# Nanobody substitutions against an ATP synthase delta/epsilon domain

A phenylalanine on a strand near the target's C-terminus stood out at this site, with aliphatic side chains, a histidine and a lysine on nearby strands. The target was an ATP synthase F1 complex delta/epsilon subunit N-terminal domain-containing protein from unclassified Candidatus Saccharibacteria. All structures and binding changes here came from a computational model that judged predicted interfaces, and none was measured.

Target sequence: MRVKIYAPFSIYFDGPADSVSATNDTGPFDILPRHKNFISLLKPGKVTVRRAGQKDFSMHVNQAVMHVKSDRVTVFLDV

Starting nanobody: QVQLQESGGGLVQAGGSLRLSCAASGNTSSIIIMGWYRQAPGKEREFVAAIFNDGSTVYADSVKGRFTISRDNAKNTVYLQMNSLKPEDTAVYYCASNLRAYWGQGTQVTVSS

Modelled complex:
Amino acid sequence: MRVKIYAPFSIYFDGPADSVSATNDTGPFDILPRHKNFISLLKPGKVTVRRAGQKDFSMHVNQAVMHVKSDRVTVFLDV
Amino acid sequence: QVQLQESGGGLVQAGGSLRLSCAASGNTSSIIIMGWYRQAPGKEREFVAAIFNDGSTVYADSVKGRFTISRDNAKNTVYLQMNSLKPEDTAVYYCASNLRAYWGQGTQVTVSS
């Protein structure tokens, strides 16, 4: 699974991952490898990217858009 | 670089409909997502809707079920169909590419009661 987290002029994460956790209007959720197509507006909260054998990457986001397709997760910040 | 041109704003009565258009030109192959934001007087610009190059869409809660975003890839044009308009929808509507990277100049939508 490949994850990219960015704003229009900044890249905050770009790399392989085993999971991504975030929060939307239904509550907390996780994206795992080969997740089906998914798009969601994220609520303010923590986004966590996990990789086996590495420290978690976490950041707080305000409103963002998450797009999941073809084993790729893109988080567009500052929506 | 990308240039965006909005059109279709105007004055409409509550319950009415408008269709906004946003034509993109320049380096349009770099566009992954196009969308609409709006700004009412004295308020911050807020997200309305976006459409990805694969056709998937996302909406702000305040417009779900009333607004529909669509695109014409051949014309590099994105549309916002606004139905069941309310006075609270009164704002300048901005087209944006790659969320907030490039902006149009805005088109005024005024909904009277």

That phenylalanine was the target's Phe76. Numbering is sequential along each chain, with no antibody scheme applied. Substitutions always refer to the nanobody, and each variant was compared with the working design, meaning the best one up to that point.

## 1. S56W

S56W in CDR2 gave a predicted loss. Ser56 had rested against the target's Ile39 and hydrogen-bonded to its His67. Tryptophan removed the hydroxyl and added a bulky ring, and the model could no longer place the nanobody reliably. Crowding was a plausible cause.

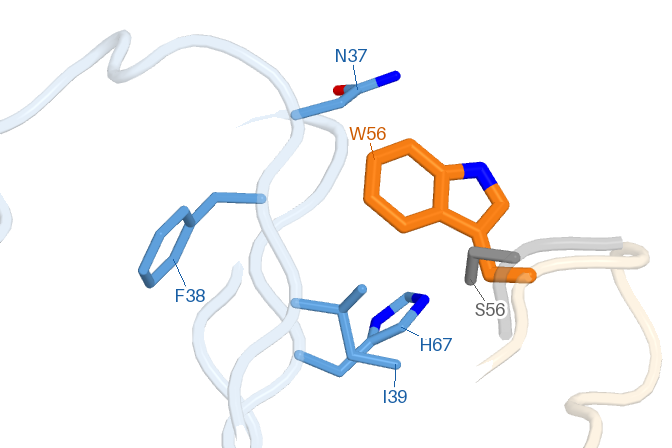
S56W near the target's Ile39 and His67, with the old side chain gray, the new one orange and target residues blue. Throughout, dashed lines are the polar contacts of just the one model drawn; the text counts only contacts that most of the models share.

## 2. V58L, R100E

With V58L in CDR2 and R100E in CDR3, the predicted effect was negative. Val58 had sat among the target's Ile39, Leu41 and Val65, while Arg100 hydrogen-bonded to the backbone of its Asp78. The variant's pose was uncertain. Leucine may have fitted poorly, or glutamate may have been repelled by Asp78.

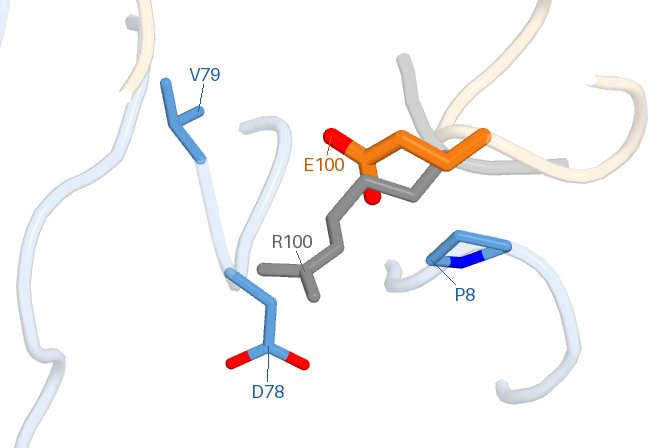
R100E, overlaid on the earlier design's pose, near the target's Pro8, Asp78 and Val79.

## 3. S30L, I32F, N53D, A101V

Combining S30L and I32F in CDR1, N53D in CDR2 and A101V in CDR3 produced a predicted loss. Ser30 and Asn53 had no stable partners. Ile32 only grazed the target's Tyr6 and Phe76, as Ala101 did its Pro8 and Phe9. No dependable complex emerged, and these sparse contacts did not reveal why.

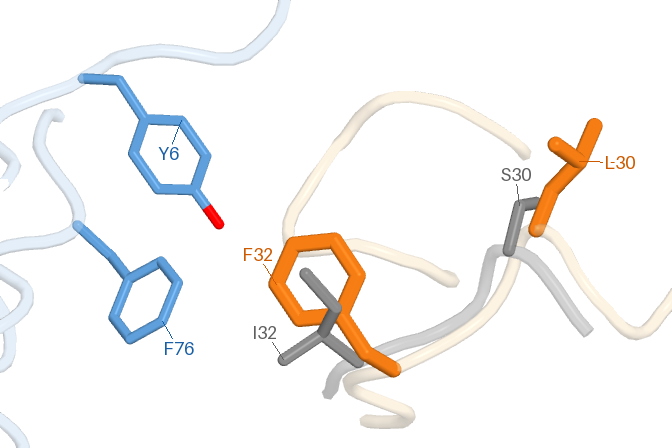
I32F and S30L, with the target's Tyr6 and Phe76.

## 4. S29E, I31L, S56I, V58L

The predicted effect of S29E and I31L in CDR1, plus S56I and V58L in CDR2, was negative. Neither CDR1 residue had engaged the target consistently, whereas Ser56 and Val58 both touched its Ile39. Enlarging those two together may have crowded that strand, though the unresolved pose left this a guess.

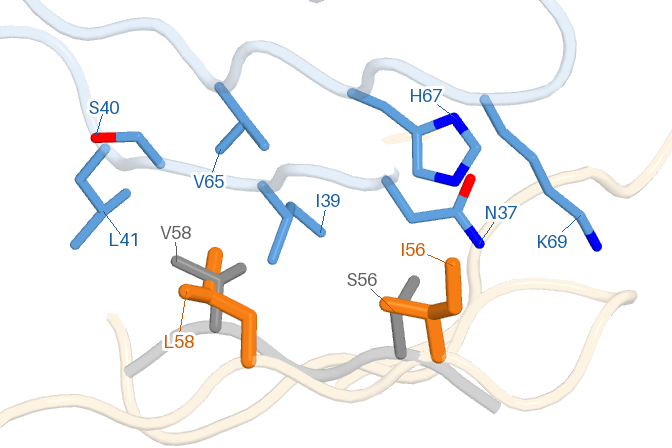
V58L and S56I beside the target's Ile39, Leu41, Val65 and His67.

## 5. I32F

On its own, I32F brought a predicted loss. An aromatic ring might have extended Ile32's faint contact with the target's Tyr6 and Phe76, but the binding mode became uncertain. This CDR1 position may have lacked room for a rigid ring.

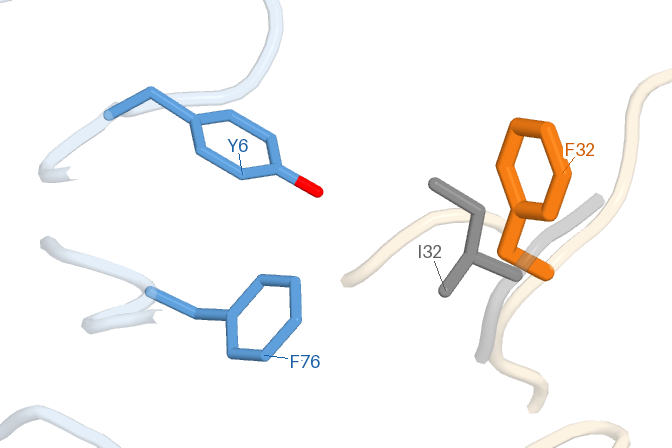
I32F next to the target's Tyr6 and Phe76.

## 6. S29F, I32Y

S29F and I32Y, both in CDR1, had a negative predicted effect. Ser29 had no lasting contact to lose, and tyrosine again put a ring where Ile32 had brushed the target's Tyr6 and Phe76. The model found no convincing placement, consistent with a poor aromatic fit at 32, though S29F could have contributed.

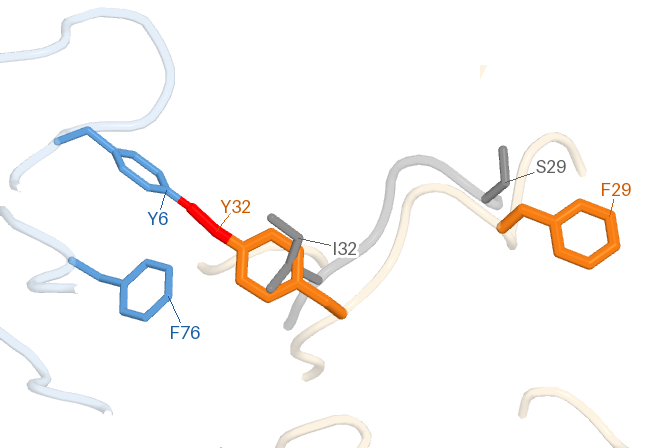
I32Y and S29F, with the target's Tyr6 and Phe76.

## 7. V58F

A predicted loss followed V58F. Valine had nestled against the target's Ile39, Leu41 and Val65, and with phenylalanine the complex was poorly defined. Both are hydrophobic, so size or shape was the likelier problem, as the two leucine variants had also suggested.

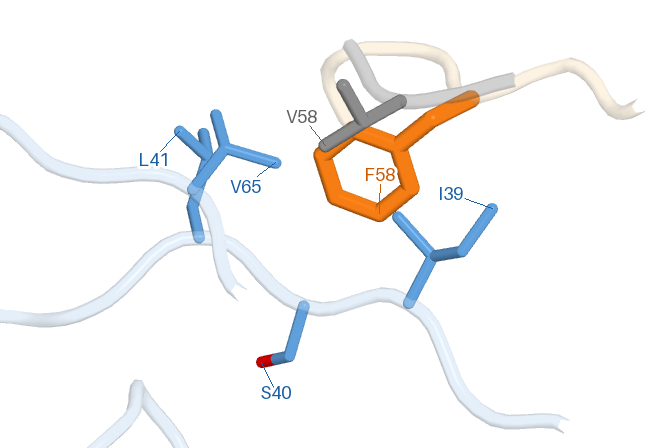
V58F among the target's Ile39, Ser40, Leu41 and Val65.

## 8. F52Y

For F52Y in CDR2, the predicted effect was negative. Phe52 had lain against the target's Ile39, Val65, His67 and Phe76. Adding a hydroxyl left the pose in doubt, perhaps because a polar group was costly to bury in this largely nonpolar patch.

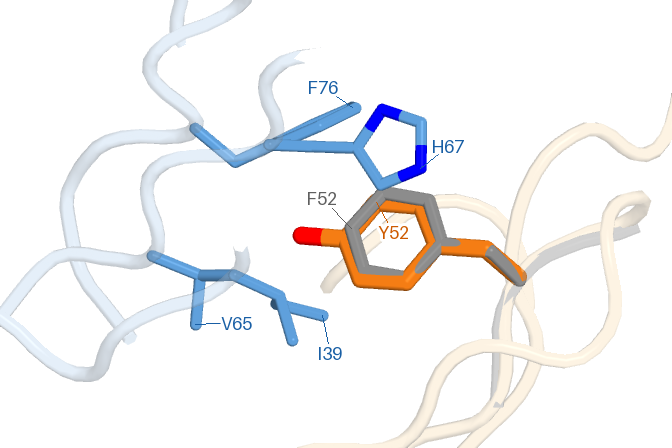
F52Y, overlaid on the earlier design's pose, with the target's Ile39, Val65, His67 and Phe76.

## 9. L99W

L99W in CDR3 yielded a predicted gain. Tryptophan kept leucine's contacts with the target's Phe76 and Val79 and also reached Val65. The nanobody's Ile33 now met Phe76, while its framework Phe47 lost Leu41 and Val79. The broad indole probably covered more of the hydrophobic surface. This variant became the working design.

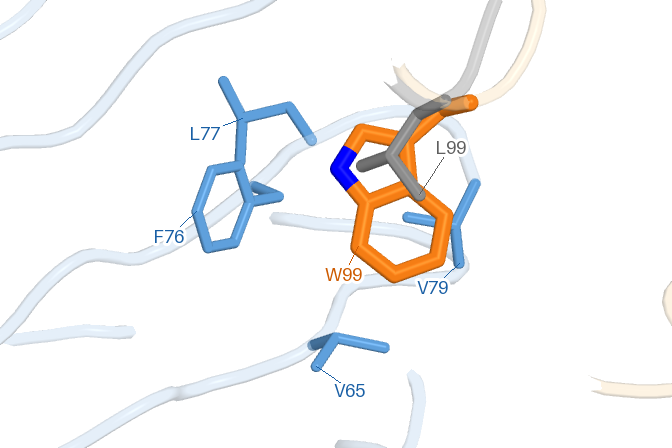
L99W with the target's Val65, Phe76, Leu77 and Val79.

## 10. D54N, T57S

D54N and T57S in CDR2 caused a large predicted loss. Asp54 had formed a hydrogen bond to the target's His67 and a salt bridge with its Lys69, while Thr57 only skimmed Ile39. No reliable pose remained. Asparagine keeps aspartate's approximate shape without its charge, making the salt bridge the main suspect.

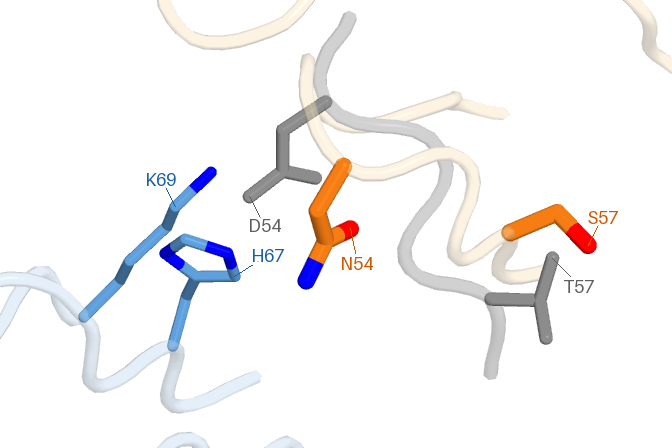
D54N and T57S, with the target's His67 and Lys69.

## 11. S56L, N98Y, W99M, R100K

The predicted effect was strongly negative for S56L in CDR2 combined with N98Y, W99M and R100K in CDR3. Asn98 had no regular partner, but Ser56 had contacted the target's Ile39 and His67, Trp99 its hydrophobic patch, and Arg100 the backbone of its Asp78 and Val79. With so much changed and no trustworthy structure, the cause could not be assigned.

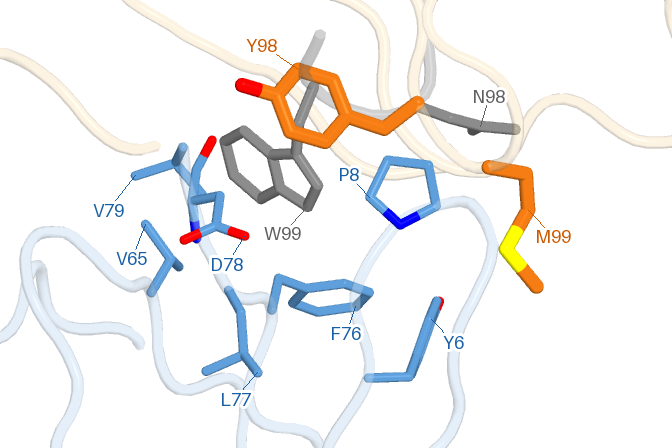
W99M and N98Y, overlaid on the earlier design's pose, near the target's Tyr6, Pro8, Phe76 and Val79.

## 12. S56A

S56A delivered a predicted gain. Alanine stayed against the target's Ile39 but gave up the hydrogen bond to His67, and the nanobody's Phe52 slipped off Val65. Those lost contacts did not explain the gain, though they showed that the hydroxyl was dispensable. Since every variant with a larger residue here had lost ground, the position seemed to favor a small one. Ala56 joined the working design.

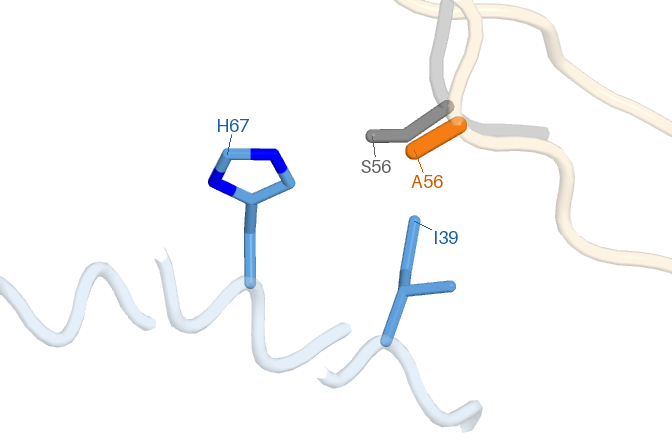
S56A beside the target's Ile39 and His67.

## 13. D54S

D54S resulted in a large predicted loss. Serine is short and neutral, so it could not replace Asp54's salt bridge to the target's Lys69 and might not have reached His67. The model could not settle on a complex. Together with the asparagine variant, this pointed to the carboxylate as an anchor.

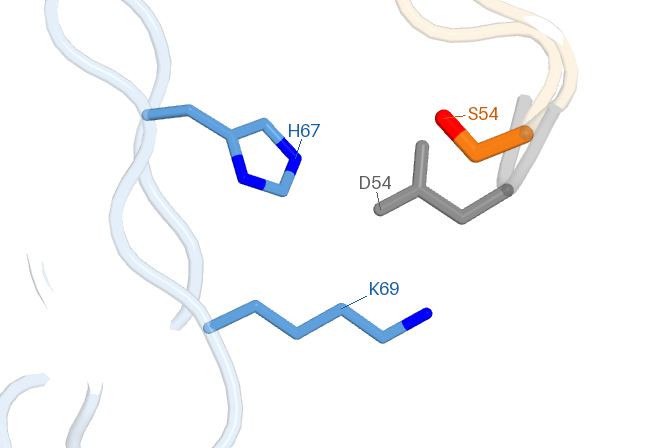
D54S near the target's His67 and Lys69.

## 14. F52Q

The predicted effect of F52Q was strongly negative. Glutamine put a flexible, polar amide where the ring had touched the target's Ile39, His67 and Phe76, and the pose became unreliable. As with tyrosine, added polarity seemed ill suited to this spot.

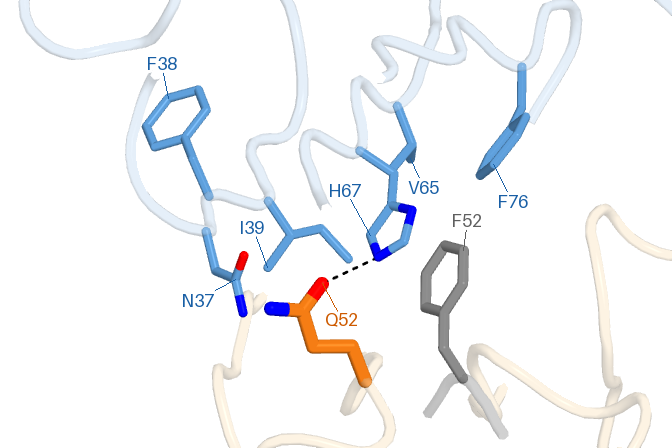
F52Q with the target's Ile39, Val65, His67 and Phe76.

## 15. F52I, T57A, R100K, A101L

F52I and T57A in CDR2, with R100K and A101L in CDR3, had a positive predicted effect. Ile52 retained the target's Ile39, His67 and Phe76, so a ring was not essential there. Ala57 still just grazed Ile39, and Lys100 preserved arginine's hydrogen bond to the Val79 backbone. Leu101 reached the target's Pro8 and Phe9, which alanine had not held.

Elsewhere, the nanobody's Trp99 traded Val65 and Val79 for Tyr6, its Ile32 settled against Phe76, and its Phe47 regained Val79. Asp54 lay less snugly against Lys69 but kept the salt bridge. Leu101's new hydrophobic contact was an appealing explanation, though no substitution was isolated. All four entered the working design.

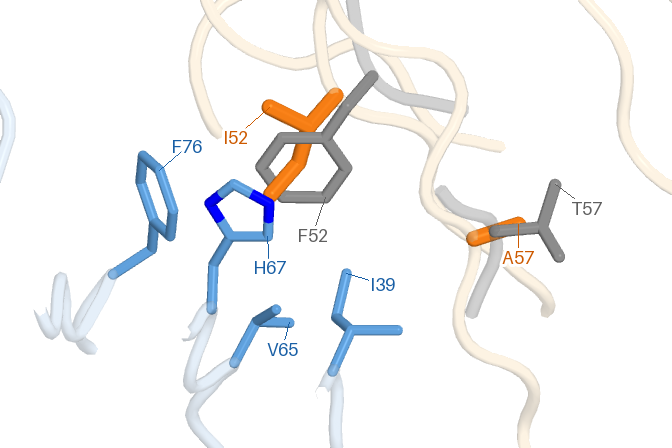
F52I and T57A, with the target's Ile39, Val65, His67 and Phe76.

## 16. N98Y

N98Y in CDR3 led to a large predicted loss. Asn98 had only brushed the target's Pro8, whereas tyrosine contacted Pro8, Phe76 and Val79 and hydrogen-bonded to the backbones of Tyr6 and Leu77. These richer contacts did not account for the outcome. Tyrosine may have competed for surface that the neighboring Trp99 already used.

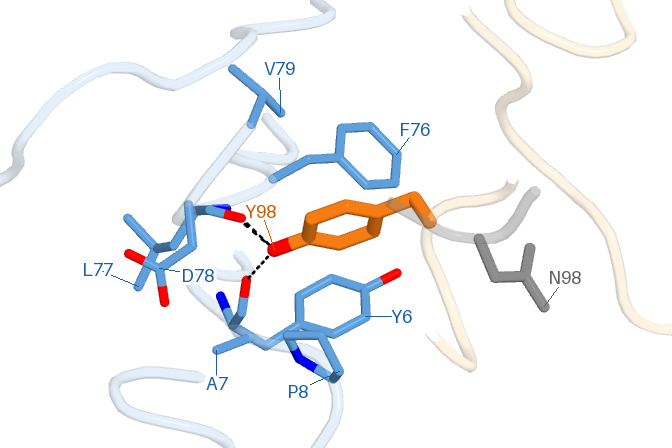
N98Y among the target's Tyr6, Pro8, Phe76, Leu77 and Val79.

## 17. Y59H, W99M

Y59H in CDR2 and W99M in CDR3 gave a predicted gain. His59, like tyrosine, made only glancing contact with the target's Leu41. Met99 kept tryptophan's contacts with Tyr6, Ala7, Pro8 and Phe76 but lost its hydrogen bond to the Leu77 backbone, and the nanobody's Ile33 gained Val65. Flexible methionine may have suited the shifted CDR3 site, though its share could not be separated from histidine's. Both were kept.

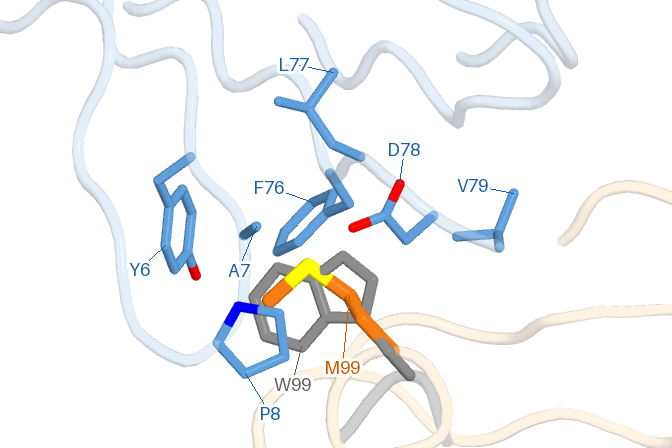
W99M with the target's Tyr6, Ala7, Pro8, Phe76 and Leu77.

## What this target wants from a binder

Variant 17 was the best overall, with a confidently modelled interface and a large predicted gain over the start. It carried F52I, S56A, T57A, Y59H, L99M, R100K and A101L.

Final nanobody: QVQLQESGGGLVQAGGSLRLSCAASGNTSSIIIMGWYRQAPGKEREFVAAIINDGAAVHADSVKGRFTISRDNAKNTVYLQMNSLKPEDTAVYYCASNMKLYWGQGTQVTVSS

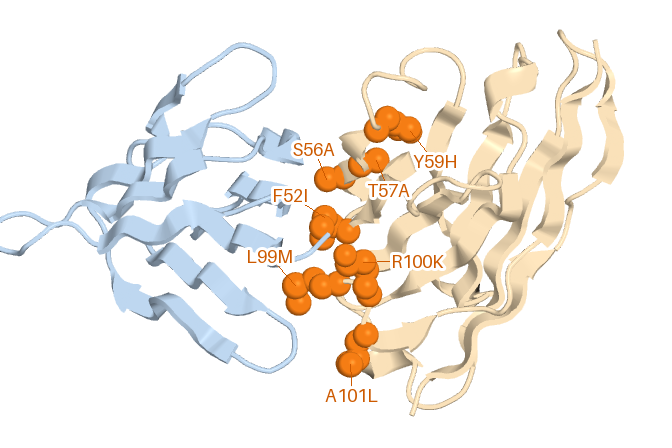
The final complex, with the target pale blue, the nanobody pale orange and side chains that differ from the start as orange spheres.

The predictions favored nonpolar coverage of the target's Phe76, supplied by the nanobody's Ile32, Ile33, Ile52 and Met99. Position 99 accommodated a large hydrophobic side chain, and Leu101 extended the coverage to the target's Pro8 and Phe9. Along the target's Ile39, compact residues were preferred, namely alanine at 56 and valine at 58.

The clearest polar preference was for Asp54, facing the target's His67 and Lys69. Either arginine or lysine served at 100, beside the target's Val79. In the final model the framework also contributed, with Tyr37 on the target's Val79, Phe47 on its Leu41 and Gln63, and Lys64 forming a salt bridge to its Asp25, which also lay near the like-charged Asp61.

The predictions argued against neutralizing position 54, adding polarity at 52, enlarging 56 or 58, and placing aromatic rings at 32 or 98. They did not reward extra contacts as such: Tyr98 added contacts with a predicted loss, while Ala56 gave up a hydrogen bond with a predicted gain.